# Designing a minibinder against a Streptomyces UBP-type domain

The target is a UBP-type domain-containing protein from Streptomyces, possibly a single domain of it. The binding site consists mostly of loops and mixes aromatic, aliphatic and acidic side chains.

Target sequence: MTSPHGIDPAVPPSGTGCVECDAGGGWWFHLRRCAQCGHIGCCDDSPGKHATAHARDSGHPVIRSFEPGEAWFYDYETSEGYASGPPLAPPESHPVDQPTPGPAGRVPADWADRLG

The starting binder, a 73-residue helical design: SKEIWKAIQEVAEELYDKGKKEFNLHSISKPQARAIKKLKKDKELLEEVAGMNLTDFYKLFMKALKEYKKKHQ

Modelled complex:
């Protein structure tokens, strides 16, 4: 029995915030989950772009949205998006009351100017 | 709201004119970020767009894009 390409459904997420942002005191717009190892990283519109950096550095090709109510996947190797995929080990998203952008206390007042 | 719709339309028009005609749920976050920047002077509207589920934003953006494509020669 083999897992789908780049997806290990049994692996839980690393936490509820971007690993690198939490370590370095940064902030994020949206969160992405590595579907293979569970790494949580910030999206490409965030200053750190850590989800893309993780995919590059690890070679893990597939991410899932970690935003509440979203279930889409994206494959960095094929540049293809998928509206859904296999259920991943819970939690499937960050808490609904976690702010976006986040986390509370690290988001600068001019965050909107810093996207992209 | 009317202001948010206008911002989405402007982003769609700008990206279409630059040759960006294909989007998916991963790539739609960039248009959302652009719309947020257009609304930065109105905190309530900015926060409404920023909190919008990407699936919902995608539908509005693709509607705006389709409408602009129909008008473009």
């Amino acid at each position: 029995m083999t897992s789908p390409h780049g997806i290990d459904p049994a692996v839980p997420p690393s936490g509820t915030g971007c690993v690198e942002c939490d370590a370095g005191g940064g902030w994020w717009f949206h969160l992405r989950r590595c579907a293979q190892c569970g790494h949580i990283g910030c999206c490409d519109d965030s200053p750190g772009k850590h989800a893309t950096a993780h995919a590059r550095d690890s070679g893990h090709p597939v991410i899932r949205s970690f935003e509440p109510g979203e279930a889409w996947f994206y494959d960095y190797e094929t540049s293809e998006g998928y509206a859904s995929g296999p259920p991943l080990a819970p939690p499937e998203s960050h808490p609904v009351d976690q702010p976006t952008p986040g986390p509370a206390g690290r988001v600068p007042a001019d965050w909107a100017d810093r996207l992209g | 709201s009317k202001e948010i719709w206008k911002a989405i339309q402007e982003v769609a028009e700008e990206l279409y004119d630059k040759g960006k005609k294909e989007f998916n749920l991963h790539s739609i976050s960039k248009p959302q970020a652009r719309a947020i920047k257009k609304l930065k002077k109105d905190k309530e509207l900015l926060e409404e767009v920023a909190g919008m589920n990407l699936t919902d934003f995608y539908k509005l953006f693709m509607k705006a894009l389709k409408e602009y494509k129909k008008k473009h020669q």

Initially, binder helix 2 lies against target Phe29, Asp45, Trp72, Tyr74, Trp111 and Leu115. Helix 3 touches target Trp111, while the start of helix 4 meets target His30 and Glu70.

All structures and effects on binding here are computed, not measured. Each trial alters the baseline, meaning the best binder so far.

## Trial 1

Is the I36G variant predicted to bind more tightly or more loosely than the baseline?

Result: More loosely. Binder Ile36, in helix 2, nestles against target Phe29, Trp111 and Leu115. The variant cannot be placed reliably, but glycine probably leaves this hydrophobic patch uncovered and may loosen the helix.

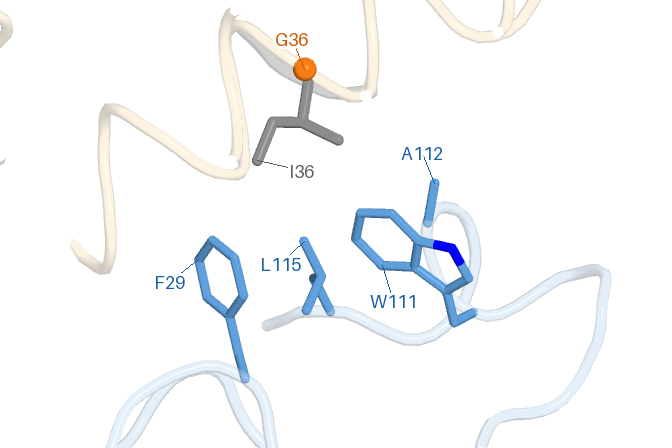
I36G overlaid on the baseline pose, with the old side chain gray, the new residue orange, and target Phe29, Trp111, Ala112 and Leu115 blue. Only one of the repeated predictions is pictured each time, with dashes for its possible hydrogen bonds; the text goes by what most predictions agree on, which may be fewer bonds.

## Trial 2

Do K40R, A50L and L54M together make a stronger or weaker predicted binder?

Result: Weaker. In the baseline, binder Lys40 forms a salt bridge with target Asp113, binder Ala50 grazes target Phe29, His30 and Trp111, and binder Leu54 rests on target His30 and Glu70. The variant's position is uncertain, and no single substitution can be blamed.

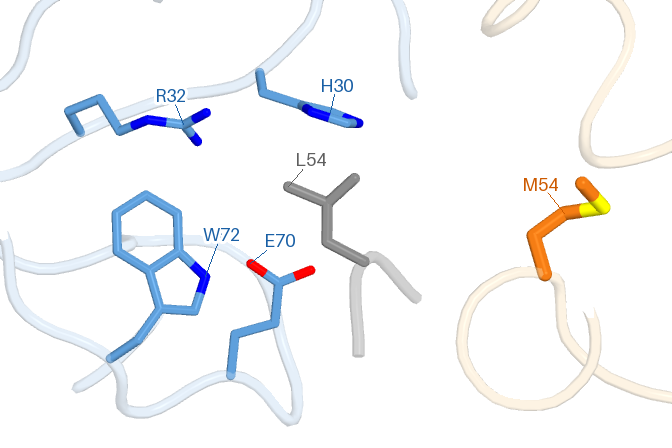
L54M overlaid on the baseline pose, with target His30, Arg32, Glu70 and Trp72.

## Trial 3

Which direction does predicted binding move with A50H?

Result: Downward. Binder Ala50, in helix 3, sits just within reach of target Phe29, His30 and Trp111. No dependable arrangement emerges with histidine, whose polar ring may be too large for that space.

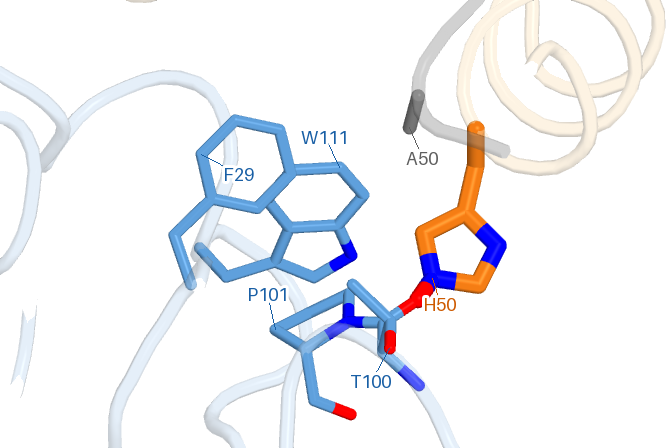
A50H with target Phe29, Thr100, Pro101 and Trp111.

## Trial 4

Is A33E expected to tighten or loosen binding?

Result: Loosen it. Binder Ala33, in helix 2, touches target Asp45 and Leu115. The new contacts are unclear, but glutamate would plausibly be repelled by the aspartate.

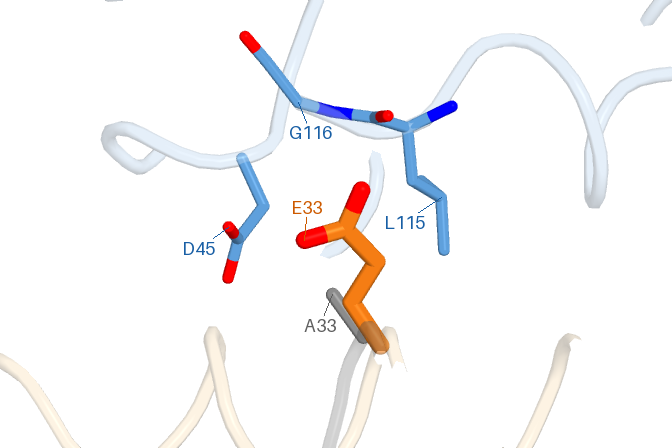
A33E with target Asp45, Leu115 and Gly116.

## Trial 5

Is the L25F variant modelled as a stronger or weaker binder?

Result: Neither, about on par. Binder Leu25, in a loop, leans on target Trp72. Phenylalanine keeps that contact and also reaches target Tyr82 and Ala83, without evident benefit. The starting design remains the baseline.

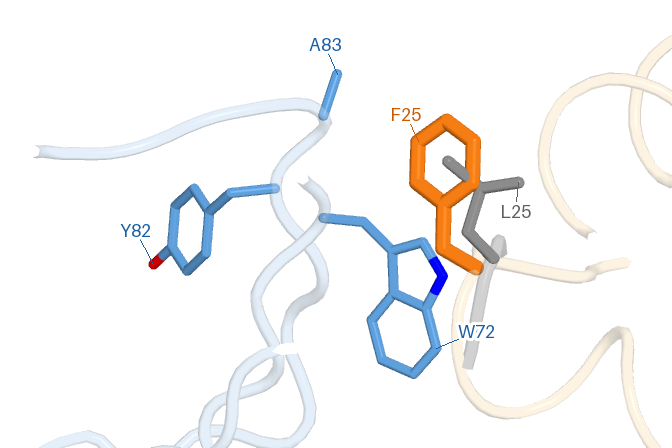
L25F with target Trp72, Tyr82 and Ala83.

## Trial 6

Which way does computed binding move with A33V?

Result: Upward. Like alanine, binder Val33 touches target Asp45 and Leu115, and binder Leu25 now also reaches target Ala83. Valine's two extra methyl groups probably fill the space more snugly without adding charge. A33V joins the baseline.

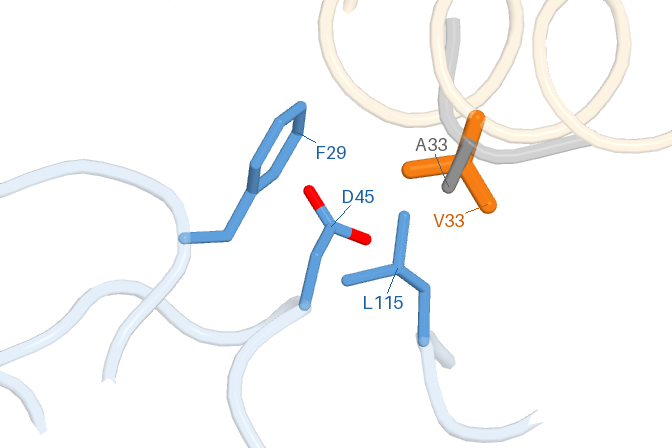
A33V with target Phe29, Asp45 and Leu115.

## Trial 7

Is the L25K variant predicted to hold the target more tightly or more loosely?

Result: More loosely. Binder Leu25 lies against target Trp72 and Ala83, whereas the lysine variant has no trustworthy placement. Since phenylalanine is tolerated, this spot seems to prefer a hydrophobic side chain to a charged one.

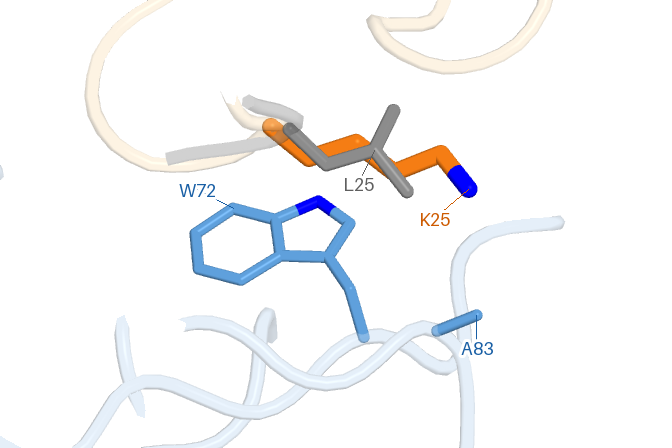
L25K with target Trp72 and Ala83.

## Trial 8

Does K40F give a stronger or weaker predicted binder?

Result: Much weaker. Binder Lys40, in a loop, pairs with target Asp113, a salt bridge phenylalanine cannot make. A nonpolar ring may also sit poorly beside that acid, though the variant's geometry is unresolved.

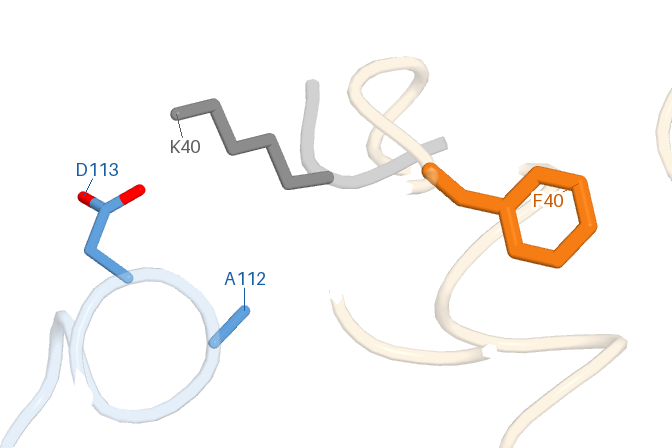
K40F overlaid on the baseline pose, with target Ala112 and Asp113.

## Trial 9

Where does modelled binding go with V33W?

Result: Sharply downward. Binder Val33 fits against target Asp45 and Leu115, while tryptophan yields no convincing complex. The space apparently accommodates a little more than alanine, but not a double ring.

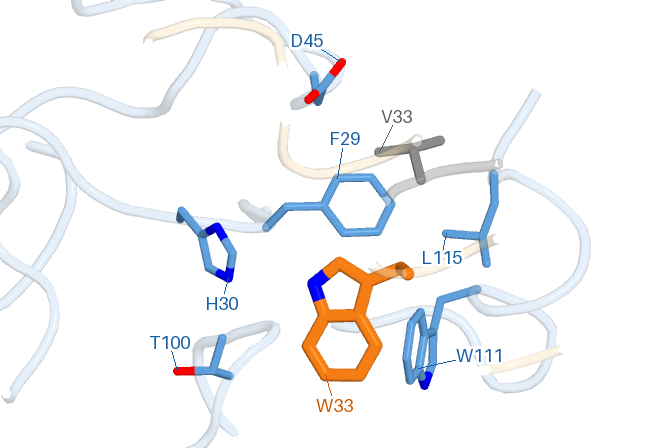
V33W with target Phe29, His30, Asp45, Thr100, Trp111 and Leu115.

## Trial 10

Is binding predicted to be tighter or looser with H72N?

Result: Tighter. Binder position 72 lies at the end of helix 4, where neither histidine nor asparagine keeps steady contact with the target. The contacts do not explain the gain. H72N joins A33V in the baseline.

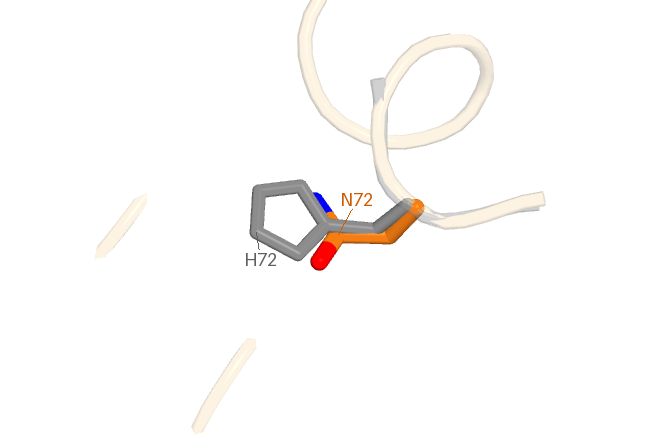
H72N, with no target residue near enough to show.

## Trial 11

Is the E47L variant expected to be a stronger or weaker binder?

Result: Weaker. Binder Glu47, in helix 3, has no lasting target contact. Leucine reaches target Trp111, and binder Ala50 gains a backbone hydrogen bond to target His30. However, binder Lys30 and Leu46 lose their packing against target Asp45 and Ala112, respectively, which may outweigh those gains.

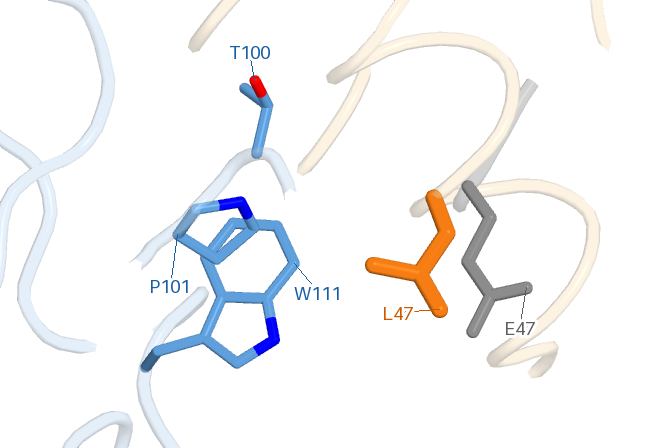
E47L with target Thr100, Pro101 and Trp111.

## Trial 12

Which direction does predicted binding take with N24V, K30S and K37N?

Result: Steeply downward. In the baseline, binder Asn24 only brushes target Tyr74, Ser79 and Gly81. Binder Lys30 forms a salt bridge with target Asp45, and binder Lys37 lies along target Leu115, hydrogen-bonding to its backbone. Shortening both lysines could break these links, but the variant's placement is doubtful and the three effects cannot be separated.

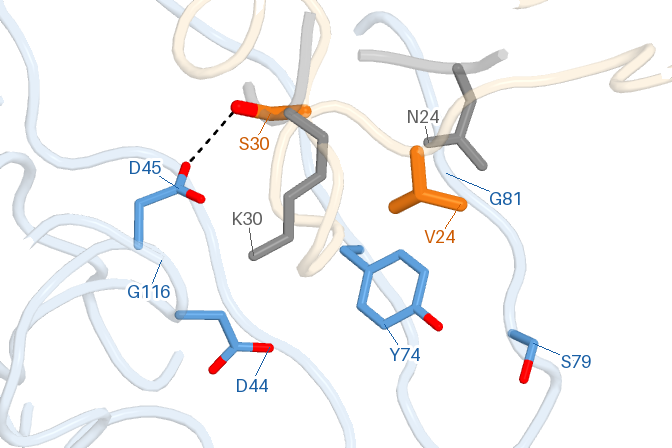
K30S and N24V with target Asp44, Asp45, Tyr74, Ser79, Gly81 and Gly116.

## Trial 13

Do K30R, T55V and D56N tighten or loosen computed binding?

Result: They loosen it. Binder Arg30 keeps the salt bridge to target Asp45 but lacks lysine's packing there, and binder Lys37 stops packing against target Leu115. In binder helix 4, Val55 loses threonine's faint touch on target Glu70 and Trp72, while position 56 has no steady contact either way. Reduced packing may explain the decline, though no substitution is isolated.

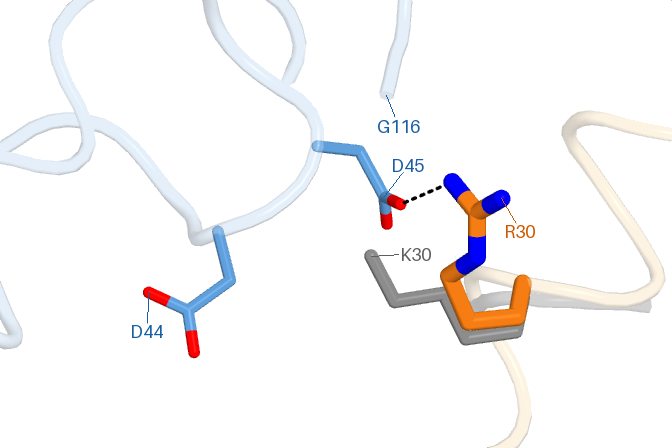
K30R with target Asp44, Asp45 and Gly116.

## Trial 14

Is the N53Y variant a stronger or weaker predicted binder?

Result: Weaker. Binder Asn53, in a loop, hydrogen-bonds to the backbone of target Gly69 and touches target Glu70. Tyrosine instead lies against target Pro68 and Gly69, which apparently fails to make up for the hydrogen bond.

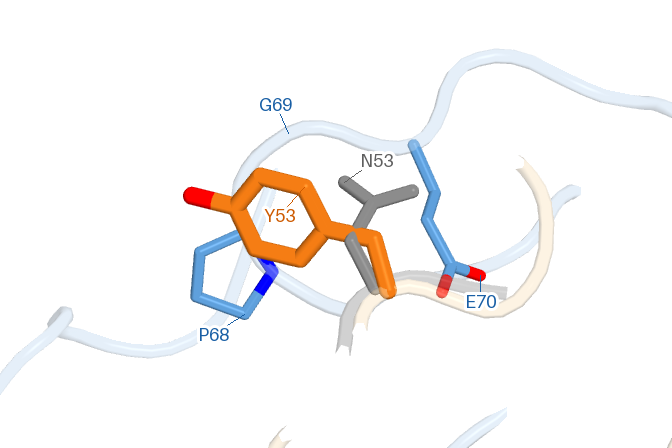
N53Y with target Pro68, Gly69 and Glu70.

## Trial 15

Which way does I36T move modelled binding?

Result: Far downward. Binder Ile36 spans target Phe29, Trp111 and Leu115, but the smaller, polar threonine retains only the tryptophan. Binder Ala50 settles onto target Phe29, while binder Leu54 leaves target His30. As with glycine, poorer coverage of the hydrophobic patch is the likely cause.

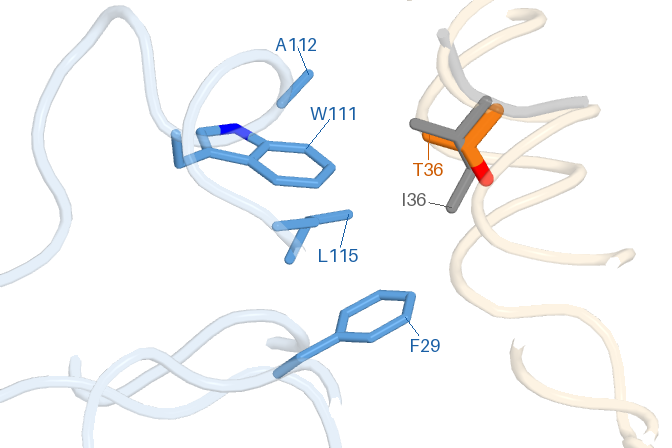
I36T with target Phe29, Trp111, Ala112 and Leu115.

## Trial 16

Do L46R, E47L and L54I make the predicted binding stronger or weaker?

Result: Much stronger. In helix 3, binder Arg46 preserves leucine's contacts with target Trp111 and Ala112, and binder Leu47 adds packing against that tryptophan. Binder Ile54 keeps its packing and backbone hydrogen bond with target Glu70, but trades target His30 for Trp72.

Elsewhere, binder Ala50 gains a backbone hydrogen bond to target His30, binder Lys30 loses its packing against target Asp45, and binder Lys40 loses its salt bridge to target Asp113. Because E47L alone is unfavorable, the gain presumably depends on L46R, L54I or their interplay with it. All three are carried forward.

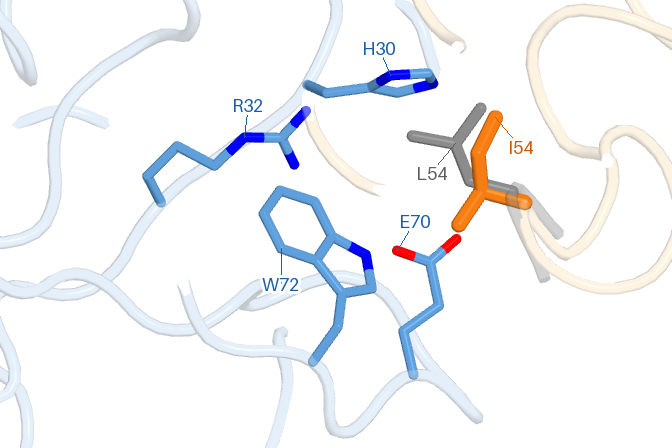
L54I with target His30, Arg32, Glu70 and Trp72.

## The resulting design

The best design carries A33V, L46R, E47L, L54I and H72N. It has a confidently modelled interface and is predicted to bind far better than the start.

Final sequence: SKEIWKAIQEVAEELYDKGKKEFNLHSISKPQVRAIKKLKKDKELRLEVAGMNITDFYKLFMKALKEYKKKNQ

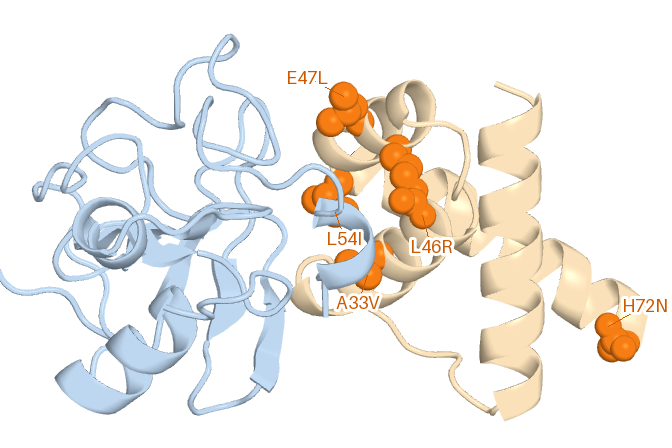
The final complex, with the target pale blue, the binder pale orange and the substituted side chains as orange spheres.

## What this target wants

The predictions favor well-fitted hydrophobic coverage of target Phe29, Trp111 and Leu115. On the binder, that means isoleucine at 36, valine at 33 and a small residue such as alanine at 50. Binder position 25 accepts leucine or phenylalanine against target Trp72, while binder His26 contacts target Trp72 and Tyr74. Binder Arg46, Leu47 and Ile54 are favored as a set.

Polar links surround this core: binder Ser29 and Lys30 engage target Asp45, and binder Lys37 and Asn53 hydrogen-bond to the backbones of target Leu115 and Gly69, respectively. Lysine is preferred to phenylalanine at binder position 40, although its salt bridge appears dispensable.

The predictions argue against a small or polar residue at binder position 36, bulky rings at 33 or 50, glutamate at 33, lysine at 25 and tyrosine at 53.